Substitutions in a minibinder against a bacterial rubrerythrin-domain protein

The target, a bacterial rubrerythrin diiron-binding domain-containing protein: MTIFFSMREVIEMAIATERSGQAFYHNASKLARENSLKELFQYLAEEEEKHLKTFQGFYNTLKEKPEITPYNWEEAKLYLEALVDSKFFSSPEKVINLAKEAKDELEVIYAAIDFEKETLLFFYQILEMIKPQEQELVKKIIEQEKKHIQRLSAMKSKLS

The starting design, a minibinder of 64 residues: NSRYRIVILRFYERLFKMIIRWLNRMIKRGGGKRREILTKKAKRFKTALKEVQEEIKKEKKKIQ

In silico complex, binder last:
Amino acid sequence: MTIFFSMREVIEMAIATERSGQAFYHNASKLARENSLKELFQYLAEEEEKHLKTFQGFYNTLKEKPEITPYNWEEAKLYLEALVDSKFFSSPEKVINLAKEAKDELEVIYAAIDFEKETLLFFYQILEMIKPQEQELVKKIIEQEKKHIQRLSAMKSKLS
Amino acid sequence: NSRYRIVILRFYERLFKMIIRWLNRMIKRGGGKRREILTKKAKRFKTALKEVQEEIKKEKKKIQ
Repeated sequence: MTIFFSMREVIEMAIATERSGQAFYHNASKLARENSLKELFQYLAEEEEKHLKTFQGFYNTLKEKPEITPYNWEEAKLYLEALVDSKFFSSPEKVINLAKEAKDELEVIYAAIDFEKETLLFFYQILEMIKPQEQELVKKIIEQEKKHIQRLSAMKSKLS
Repeated sequence: NSRYRIVILRFYERLFKMIIRWLNRMIKRGGGKRREILTKKAKRFKTALKEVQEEIKKEKKKIQ
């Protein structure tokens, strides 16, 4: 069995995910008219930037040892295969249709919640790939993503 | 309206590019039936990416 990804490649994907989220929240904050929503999107953009820096720091550690094999690779392989079957990887047509029909800020919040959920699943996969002593940073990010979902859900209810 | 759609479409554009890159890596390293399944999935995302880019162009015209 060949290793599908190096640890560097997985962390590069985490960095790309955080950049996409930061850009999304930054741009959404510029359009929000309701002050509490604008402040929420600004906060989430800042949180994504902090997570980006955390993963960049981890990537730099791996740069000194570029051929690091993921910890627990056999289990990580099974999780990566399940990730390929996730909503983001399985139905791009559905999310395009939702984006095309977007009318207001509620659809931006729906997209944000979906992003946070898929990011959470991806970061749980990363957690399985890294050594236990390195897991604490990723666990903190996971807990923050859960709080982001809670705040977005509360805002969704307030604006509905 | 168009501006909210553009923000969401730009976000999916970035994600689809990332997903396509990830799938291409898996295809290079995979084989057999699994490579075939991944190749079909990558084609769906490439088609979707093109559609997103076209929709962004359409939405940008509406605000000019």

The site is a largely helical surface of the target, with hydrophobic residues such as F24, F88, F89, V108 and F115 alongside charged ones such as D85, E93 and K100. The binder's first helix makes most of the contacts, while its second meets the target between V84 and K100. Every structure and outcome here is a computed prediction, and none rests on a binding measurement. Each design is made from the running best, initially the starting design, and compared with it.

1. What happens with L23V and R25H in the binder's first helix and A48K in its second? Result: The design comes out far behind in the prediction. V23 loses leucine's faint contact with target V84. H25 keeps target F5 and adds a hydrogen bond to E9, while K48 reaches beyond target P92 to E93 and I96. These mostly added contacts do not explain the setback.

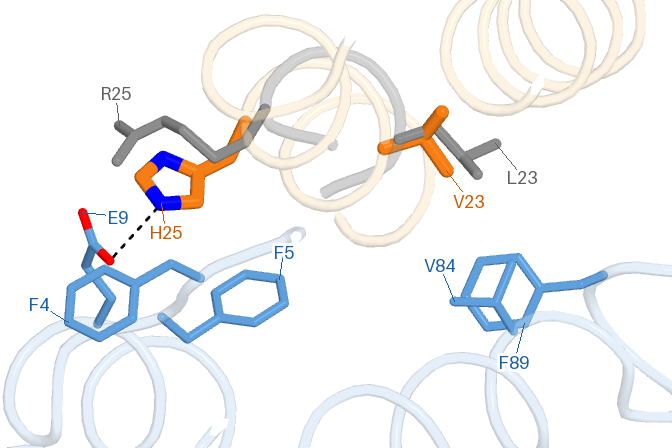
R25H and L23V near target F5, E9 and V84, with old side chains gray, new ones orange and target residues blue. Here and below, any dashes link polar atoms that lie close in one sampled model; the discussion ignores those that don't recur across predictions.

2. How does F11L fare, exchanging a ring for a branched side chain in the first helix? Result: It comes out ahead and becomes the running best. Leucine touches target S20, F24 and F115 just as phenylalanine does. Binder I8 now meets target A111, and binder Y12 meets target F88, suggesting that less bulk lets the neighbours settle closer.

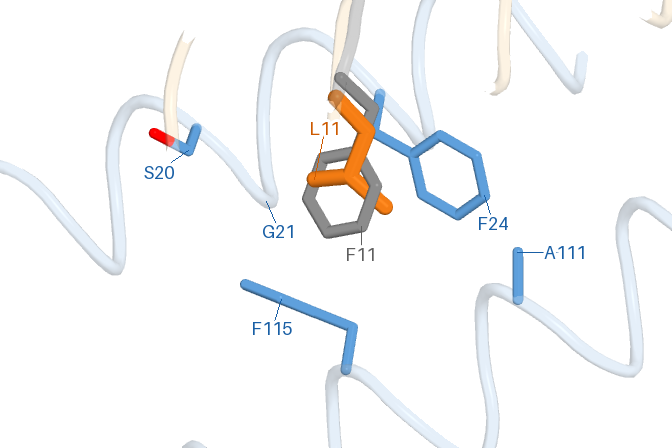
F11L among target S20, F24, A111 and F115.

3. What does L15P do in the middle of that helix? Result: The design falls behind. Proline keeps target F115 but trades F88 for S20, and binder R5 and V7 lose contacts further along. Proline lacks the amide hydrogen that a helix uses for hydrogen bonding, so a distorted backbone is a plausible cause.

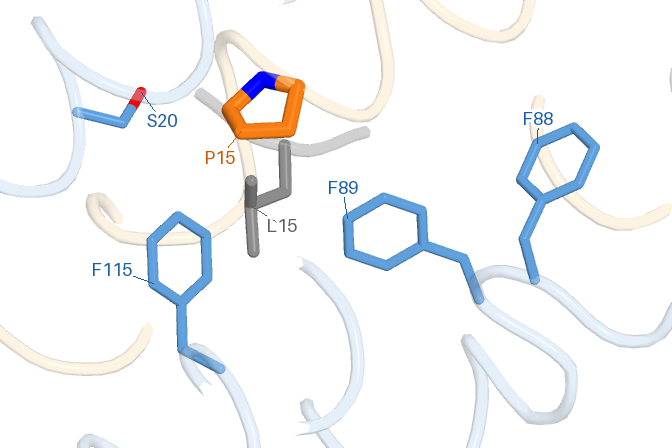
L15P beside target S20, F88, F89 and F115.

4. What about L11Y, which brings a ring with a hydroxyl? Result: The prediction puts it far behind. Tyrosine retains target F24 and F115 but loses S20, and binder L15 parts from target F115. The ring probably crowds its neighbour, and the polar tip may suit these hydrophobic surroundings poorly.

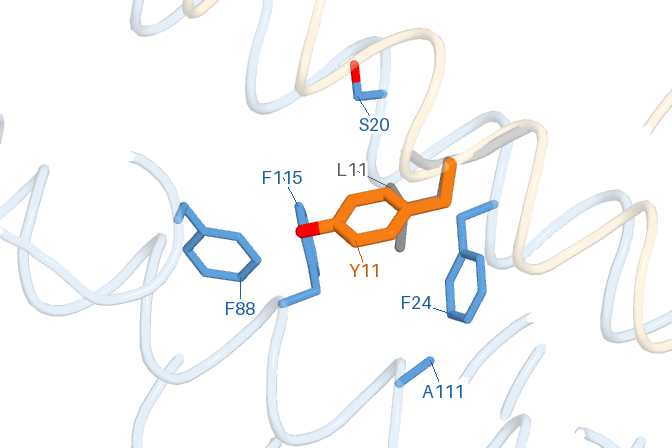
L11Y among target S20, F24, F88 and F115.

5. How does Y4R fare near the start of the first helix? Result: It comes out behind. The hydrogen bond to target E105 becomes a salt bridge, but arginine gives up target L31 and brings its positive charge close to target R33. Lost packing and repulsion seem to outweigh the new pairing.

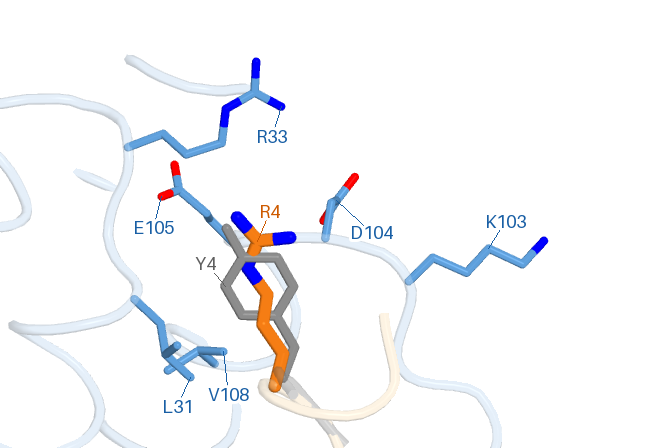
Y4R near target L31, R33, E105 and V108.

6. What follows from V7L, a slightly larger side chain one turn along? Result: The design is about level with the running best, which keeps valine. Leucine holds the contacts with target F24, N27, A28 and L31 and adds V108. Elsewhere, binder K41 loses its salt bridge to target D85. The extra reach brings no clear predicted benefit.

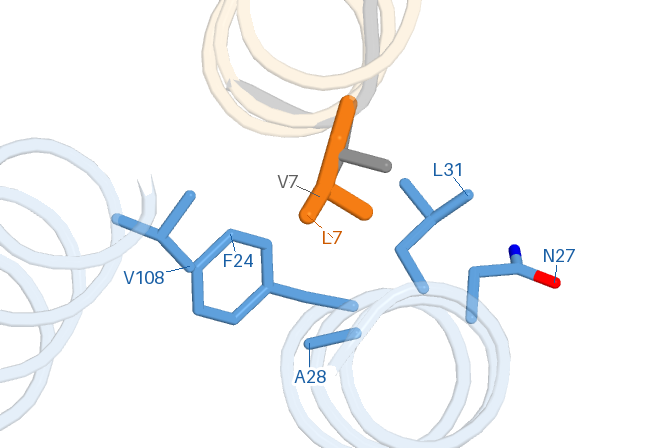
V7L beside target F24, N27, L31 and V108.

7. What if L11Y and R14L in the first helix accompany F45W in the second? Result: Together they come out far behind. Y11 again loses target S20, and binder L15 again leaves target F115. L14 touches target S20 as arginine does, while W45 keeps target P92 but loses F89. Since L11Y alone is already very costly, the other substitutions cannot be judged here.

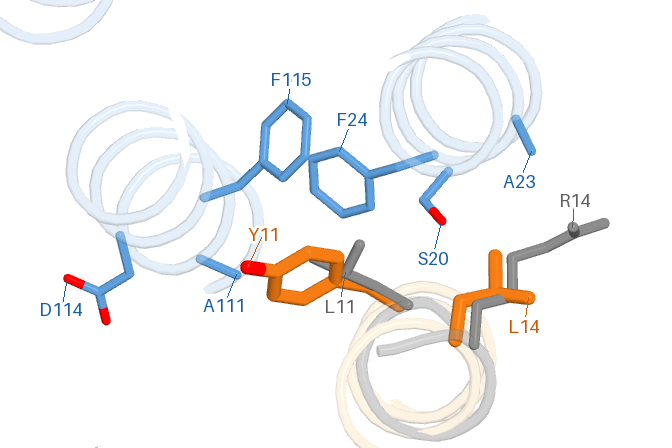
L11Y and R14L near target S20, F24 and F115.

8. Where do R3I in the first helix and R44M and E51R in the second leave the design? Result: Far behind in the prediction. I3 still rests against target L31. M44 loses the salt bridge to target E93 and the hydrogen bond to the S90 backbone. R51 pairs with target E93 instead and bonds to N97, but it places a positive charge beside target K100, glutamate's former partner. The disturbed charge pairing may contribute, though no substitution is isolated.

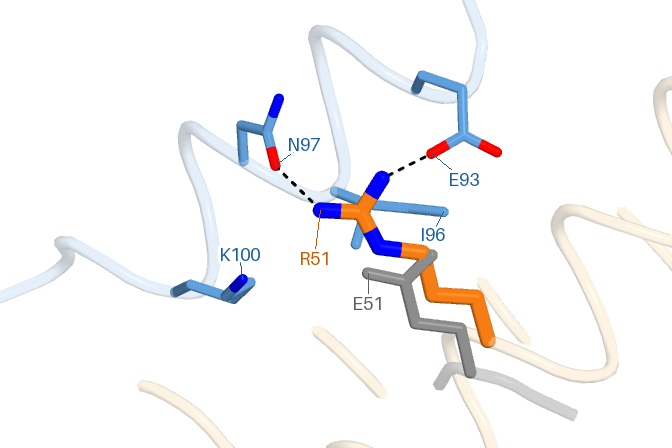
E51R among target E93, I96, N97 and K100.

9. What comes of L9F, R14F and I19K, all in the first helix? Result: The design comes out ahead, and all three join F11L in the running best. F9 extends from target A99 to K100. F14 lies across target A16, T17 and S20, where arginine meets only S20, and K19 adds target V84 to F89. Binder Y12 also gains a hydrogen bond to target D114, although binder I8, L11 and M18 each shed some contact. Broad rings may cover the small target side chains well, but the credit belongs to the combination.

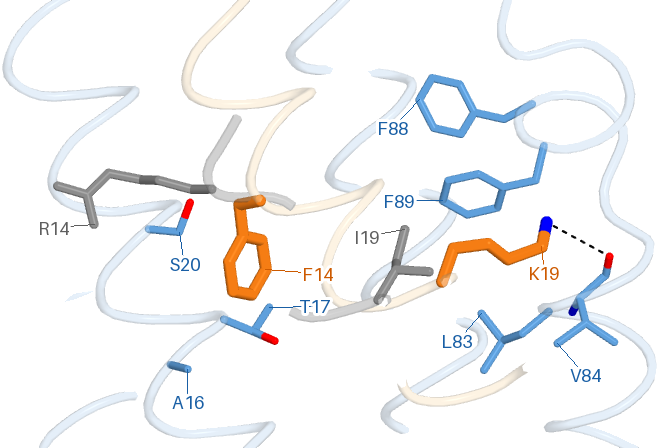
I19K and R14F near target A16, T17, S20, V84 and F89.

10. How do Y12F and F14M in the first helix fare with F45E in the second? Result: They fall far behind. Without the hydroxyl, F12 cannot bond to target D114, and it also loses target F88 and A99. M14 touches only target S20, while E45 leaves target F89 and merely grazes P92. A charge is a poor chemical match for that hydrophobic patch, but any of these losses could matter.

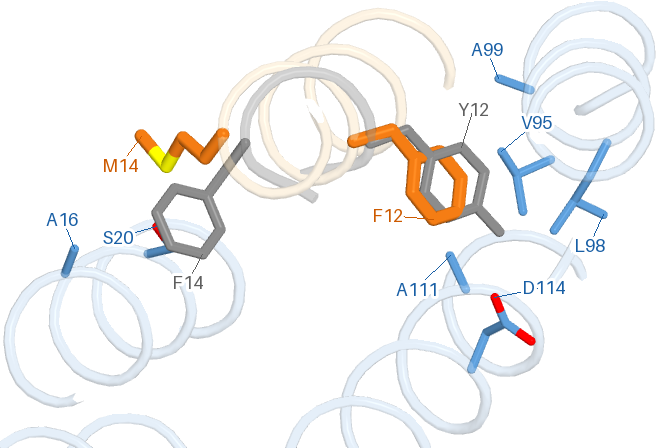
Y12F and F14M near target A16, S20, V95 and D114.

11. What about F14L and M26V in the first helix with R34M in the second? Result: This design lands far behind. L14 loses target A16 and T17. Binder position 26 shifts from target F4, L80 and V84 to I3 and F5, and M34 gives up the salt bridge to target D85. New polar contacts appear elsewhere, suggesting a shifted fit that does not repay the losses.

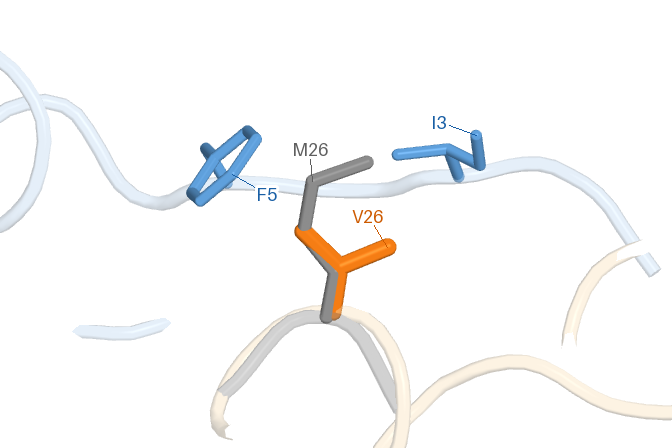
M26V near target I3 and F5, with the old binder laid onto the new pose.

12. What does L23I do, moving a side-chain branch late in the first helix? Result: The prediction is essentially unchanged, and leucine stays. Both isomers touch target V84, so either shape appears acceptable. Binder K41 loses its hydrogen bond to the backbone of target V84 without evident cost.

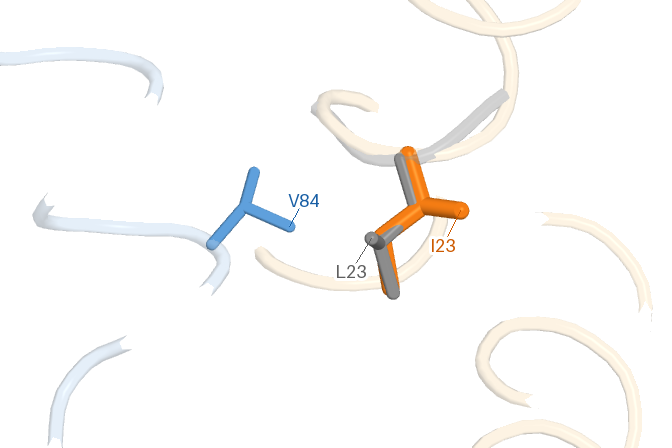
L23I beside target V84.

13. How does V7L fare now that the binder carries F9, F14 and K19? Result: It comes out level again and is not carried forward. Leucine keeps target F24, N27 and A28, this time losing L31. The position seems to tolerate either aliphatic side chain.

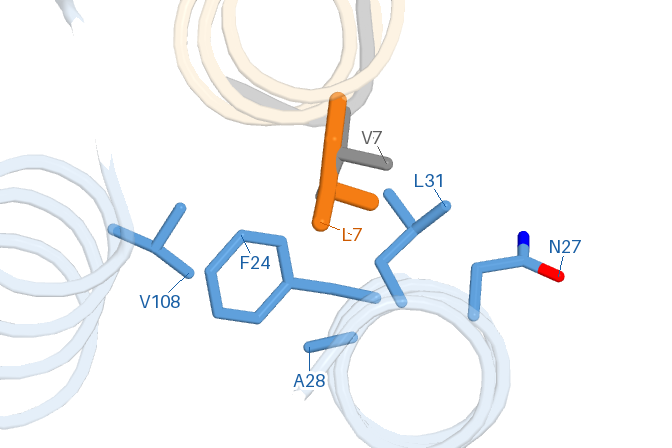
V7L near target F24, N27, A28 and L31.

14. What follows from Y12R and F14Y in the first helix and R44I in the second? Result: The design comes out behind. R12 forms a salt bridge with target D114 but loses F88, A99 and A111. Y14 preserves phenylalanine's contacts, and I44 exchanges the salt bridge to target E93 for contact with P92. Binder positions 12 and 44 look the likelier causes, though neither is tested alone here.

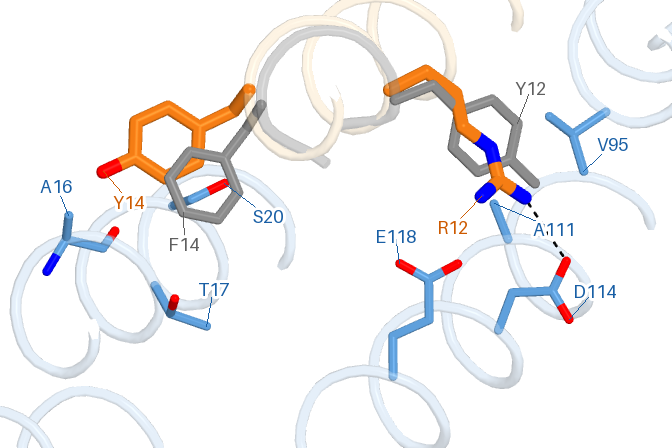
Y12R and F14Y near target A16, T17, S20, V95 and D114.

15. What happens with L11W, the largest ring system? Result: Tryptophan comes out behind leucine. It adds target S20 and G21 and a hydrogen bond to the backbone of A111. However, binder Y12 loses its bond to target D114, and binder M18 leaves target F122. As with phenylalanine and tyrosine here, bulk appears to come at the neighbours' expense.

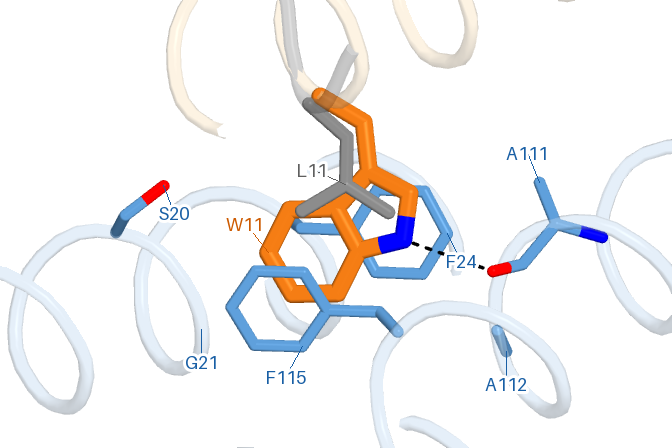
L11W among target S20, G21, F24, A111 and F115.

16. And Y12L, at the next position? Result: The prediction places it behind. Leucine retains only target V95, losing F88, A99, A111 and the hydrogen bond to D114. This lone substitution shows that tyrosine is favored over leucine, though it cannot separate the ring's contribution from the hydroxyl's.

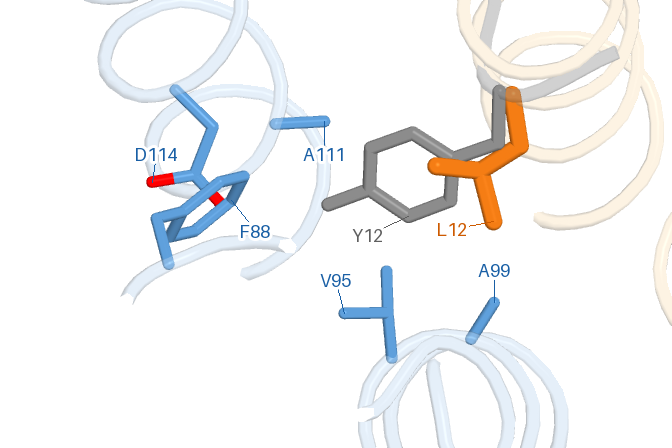
Y12L among target F88, V95, A99, A111 and D114.

17. Where do R5D and K19R in the first helix and R44K in the second lead? Result: They come out behind. The short D5 loses the hydrogen bond to the backbone of target A102 and only brushes A99 and K100. R19 gains a salt bridge to target E118 and a bond to the L83 backbone. K44 trades the salt bridge to target E93 for a bond to the S90 backbone and contact with P92. The losses may outweigh the gains, but the individual effects are unresolved.

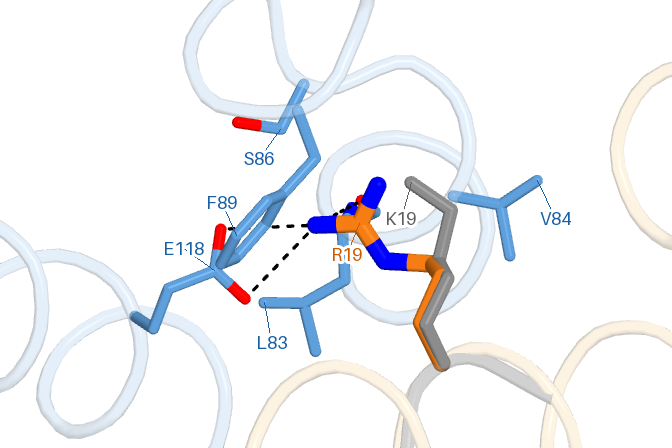
K19R near target L83, V84, F89 and E118.

18. What comes of F9V and F14N in the first helix with R44Y in the second? Result: The design drops far behind. V9 loses target K100, and N14 loses target A16 and T17. Y44 makes a hydrogen bond to target E93 in place of the salt bridge, and binder F16 leaves target F89 and I96. Thinner hydrophobic coverage is a plausible shared cause.

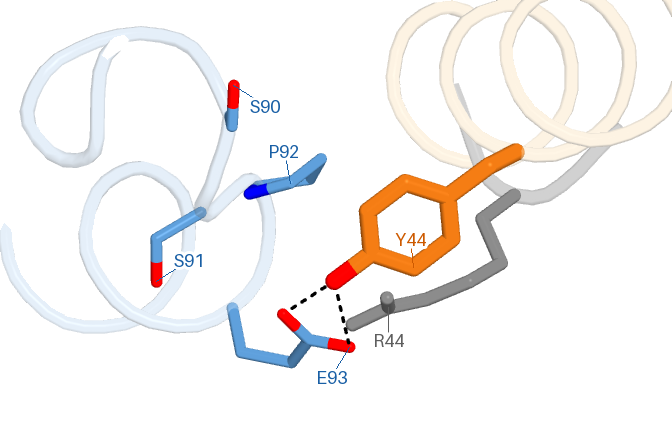
R44Y beside target S90, S91, P92 and E93.

19. How does E55T fare, late in the second helix? Result: It comes out about level, and glutamate stays. Threonine gives up the salt bridge to target K100 and scarcely reaches that residue. This pairing appears dispensable, perhaps because binder E51 also pairs with target K100.

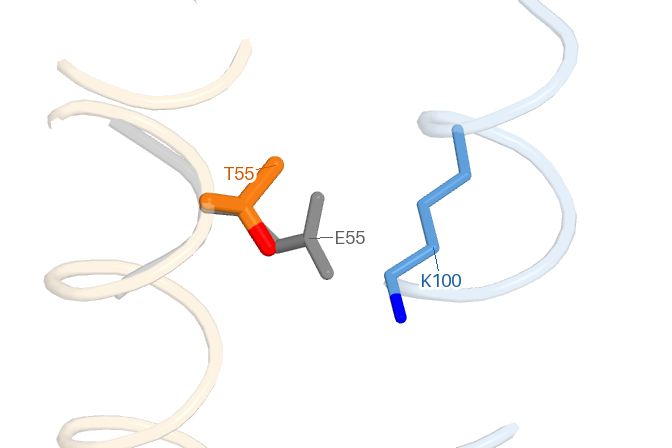
E55T beside target K100.

The overall best is design 9, which carries L9F, F11L, R14F and I19K. It comes out far ahead of the starting design, and its interface is predicted with confidence.

Its sequence: NSRYRIVIFRLYEFLFKMKIRWLNRMIKRGGGKRREILTKKAKRFKTALKEVQEEIKKEKKKIQ

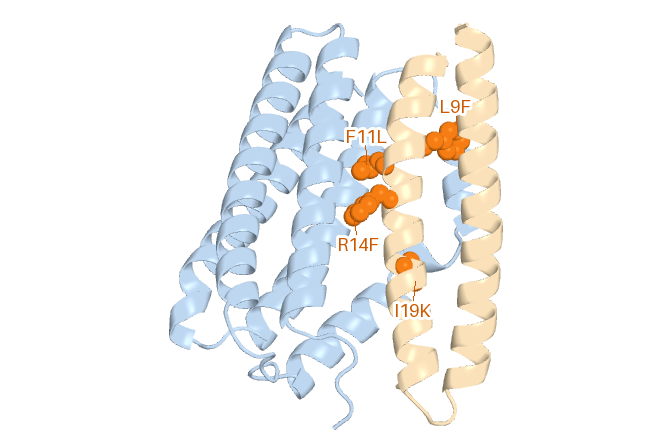
The whole final complex, with the target pale blue, the binder pale orange and the side chains that differ from the start as orange spheres.

What, then, does this target want from a binder? The predictions favor a long, mostly hydrophobic face on the first helix, with side chains sized to their places. The clearest evidence comes from single substitutions. Binder position 11 favors leucine over aromatic rings against target F24 and F115. Position 12 favors tyrosine, which covers hydrophobic surface and bonds to target D114, and position 4 favors tyrosine over arginine beside target L31 and R33. Position 15 favors leucine over proline. Phenylalanines at 9 and 14 and lysine at 19 are favored as a group.

On the second helix, the favored design keeps F45 against target F89 and P92, and pairs R34, R44 and E51 with target D85, E93 and K100 respectively, although these positions are tested only in combinations. Binder positions 7, 23 and 55 tolerate the substitutions tried. The predictions argue against bulk at position 11, proline within the first helix, and positive charges beside target R33 or, less certainly, K100. They also caution against judging a side chain by its own added contacts without checking what its neighbours lose.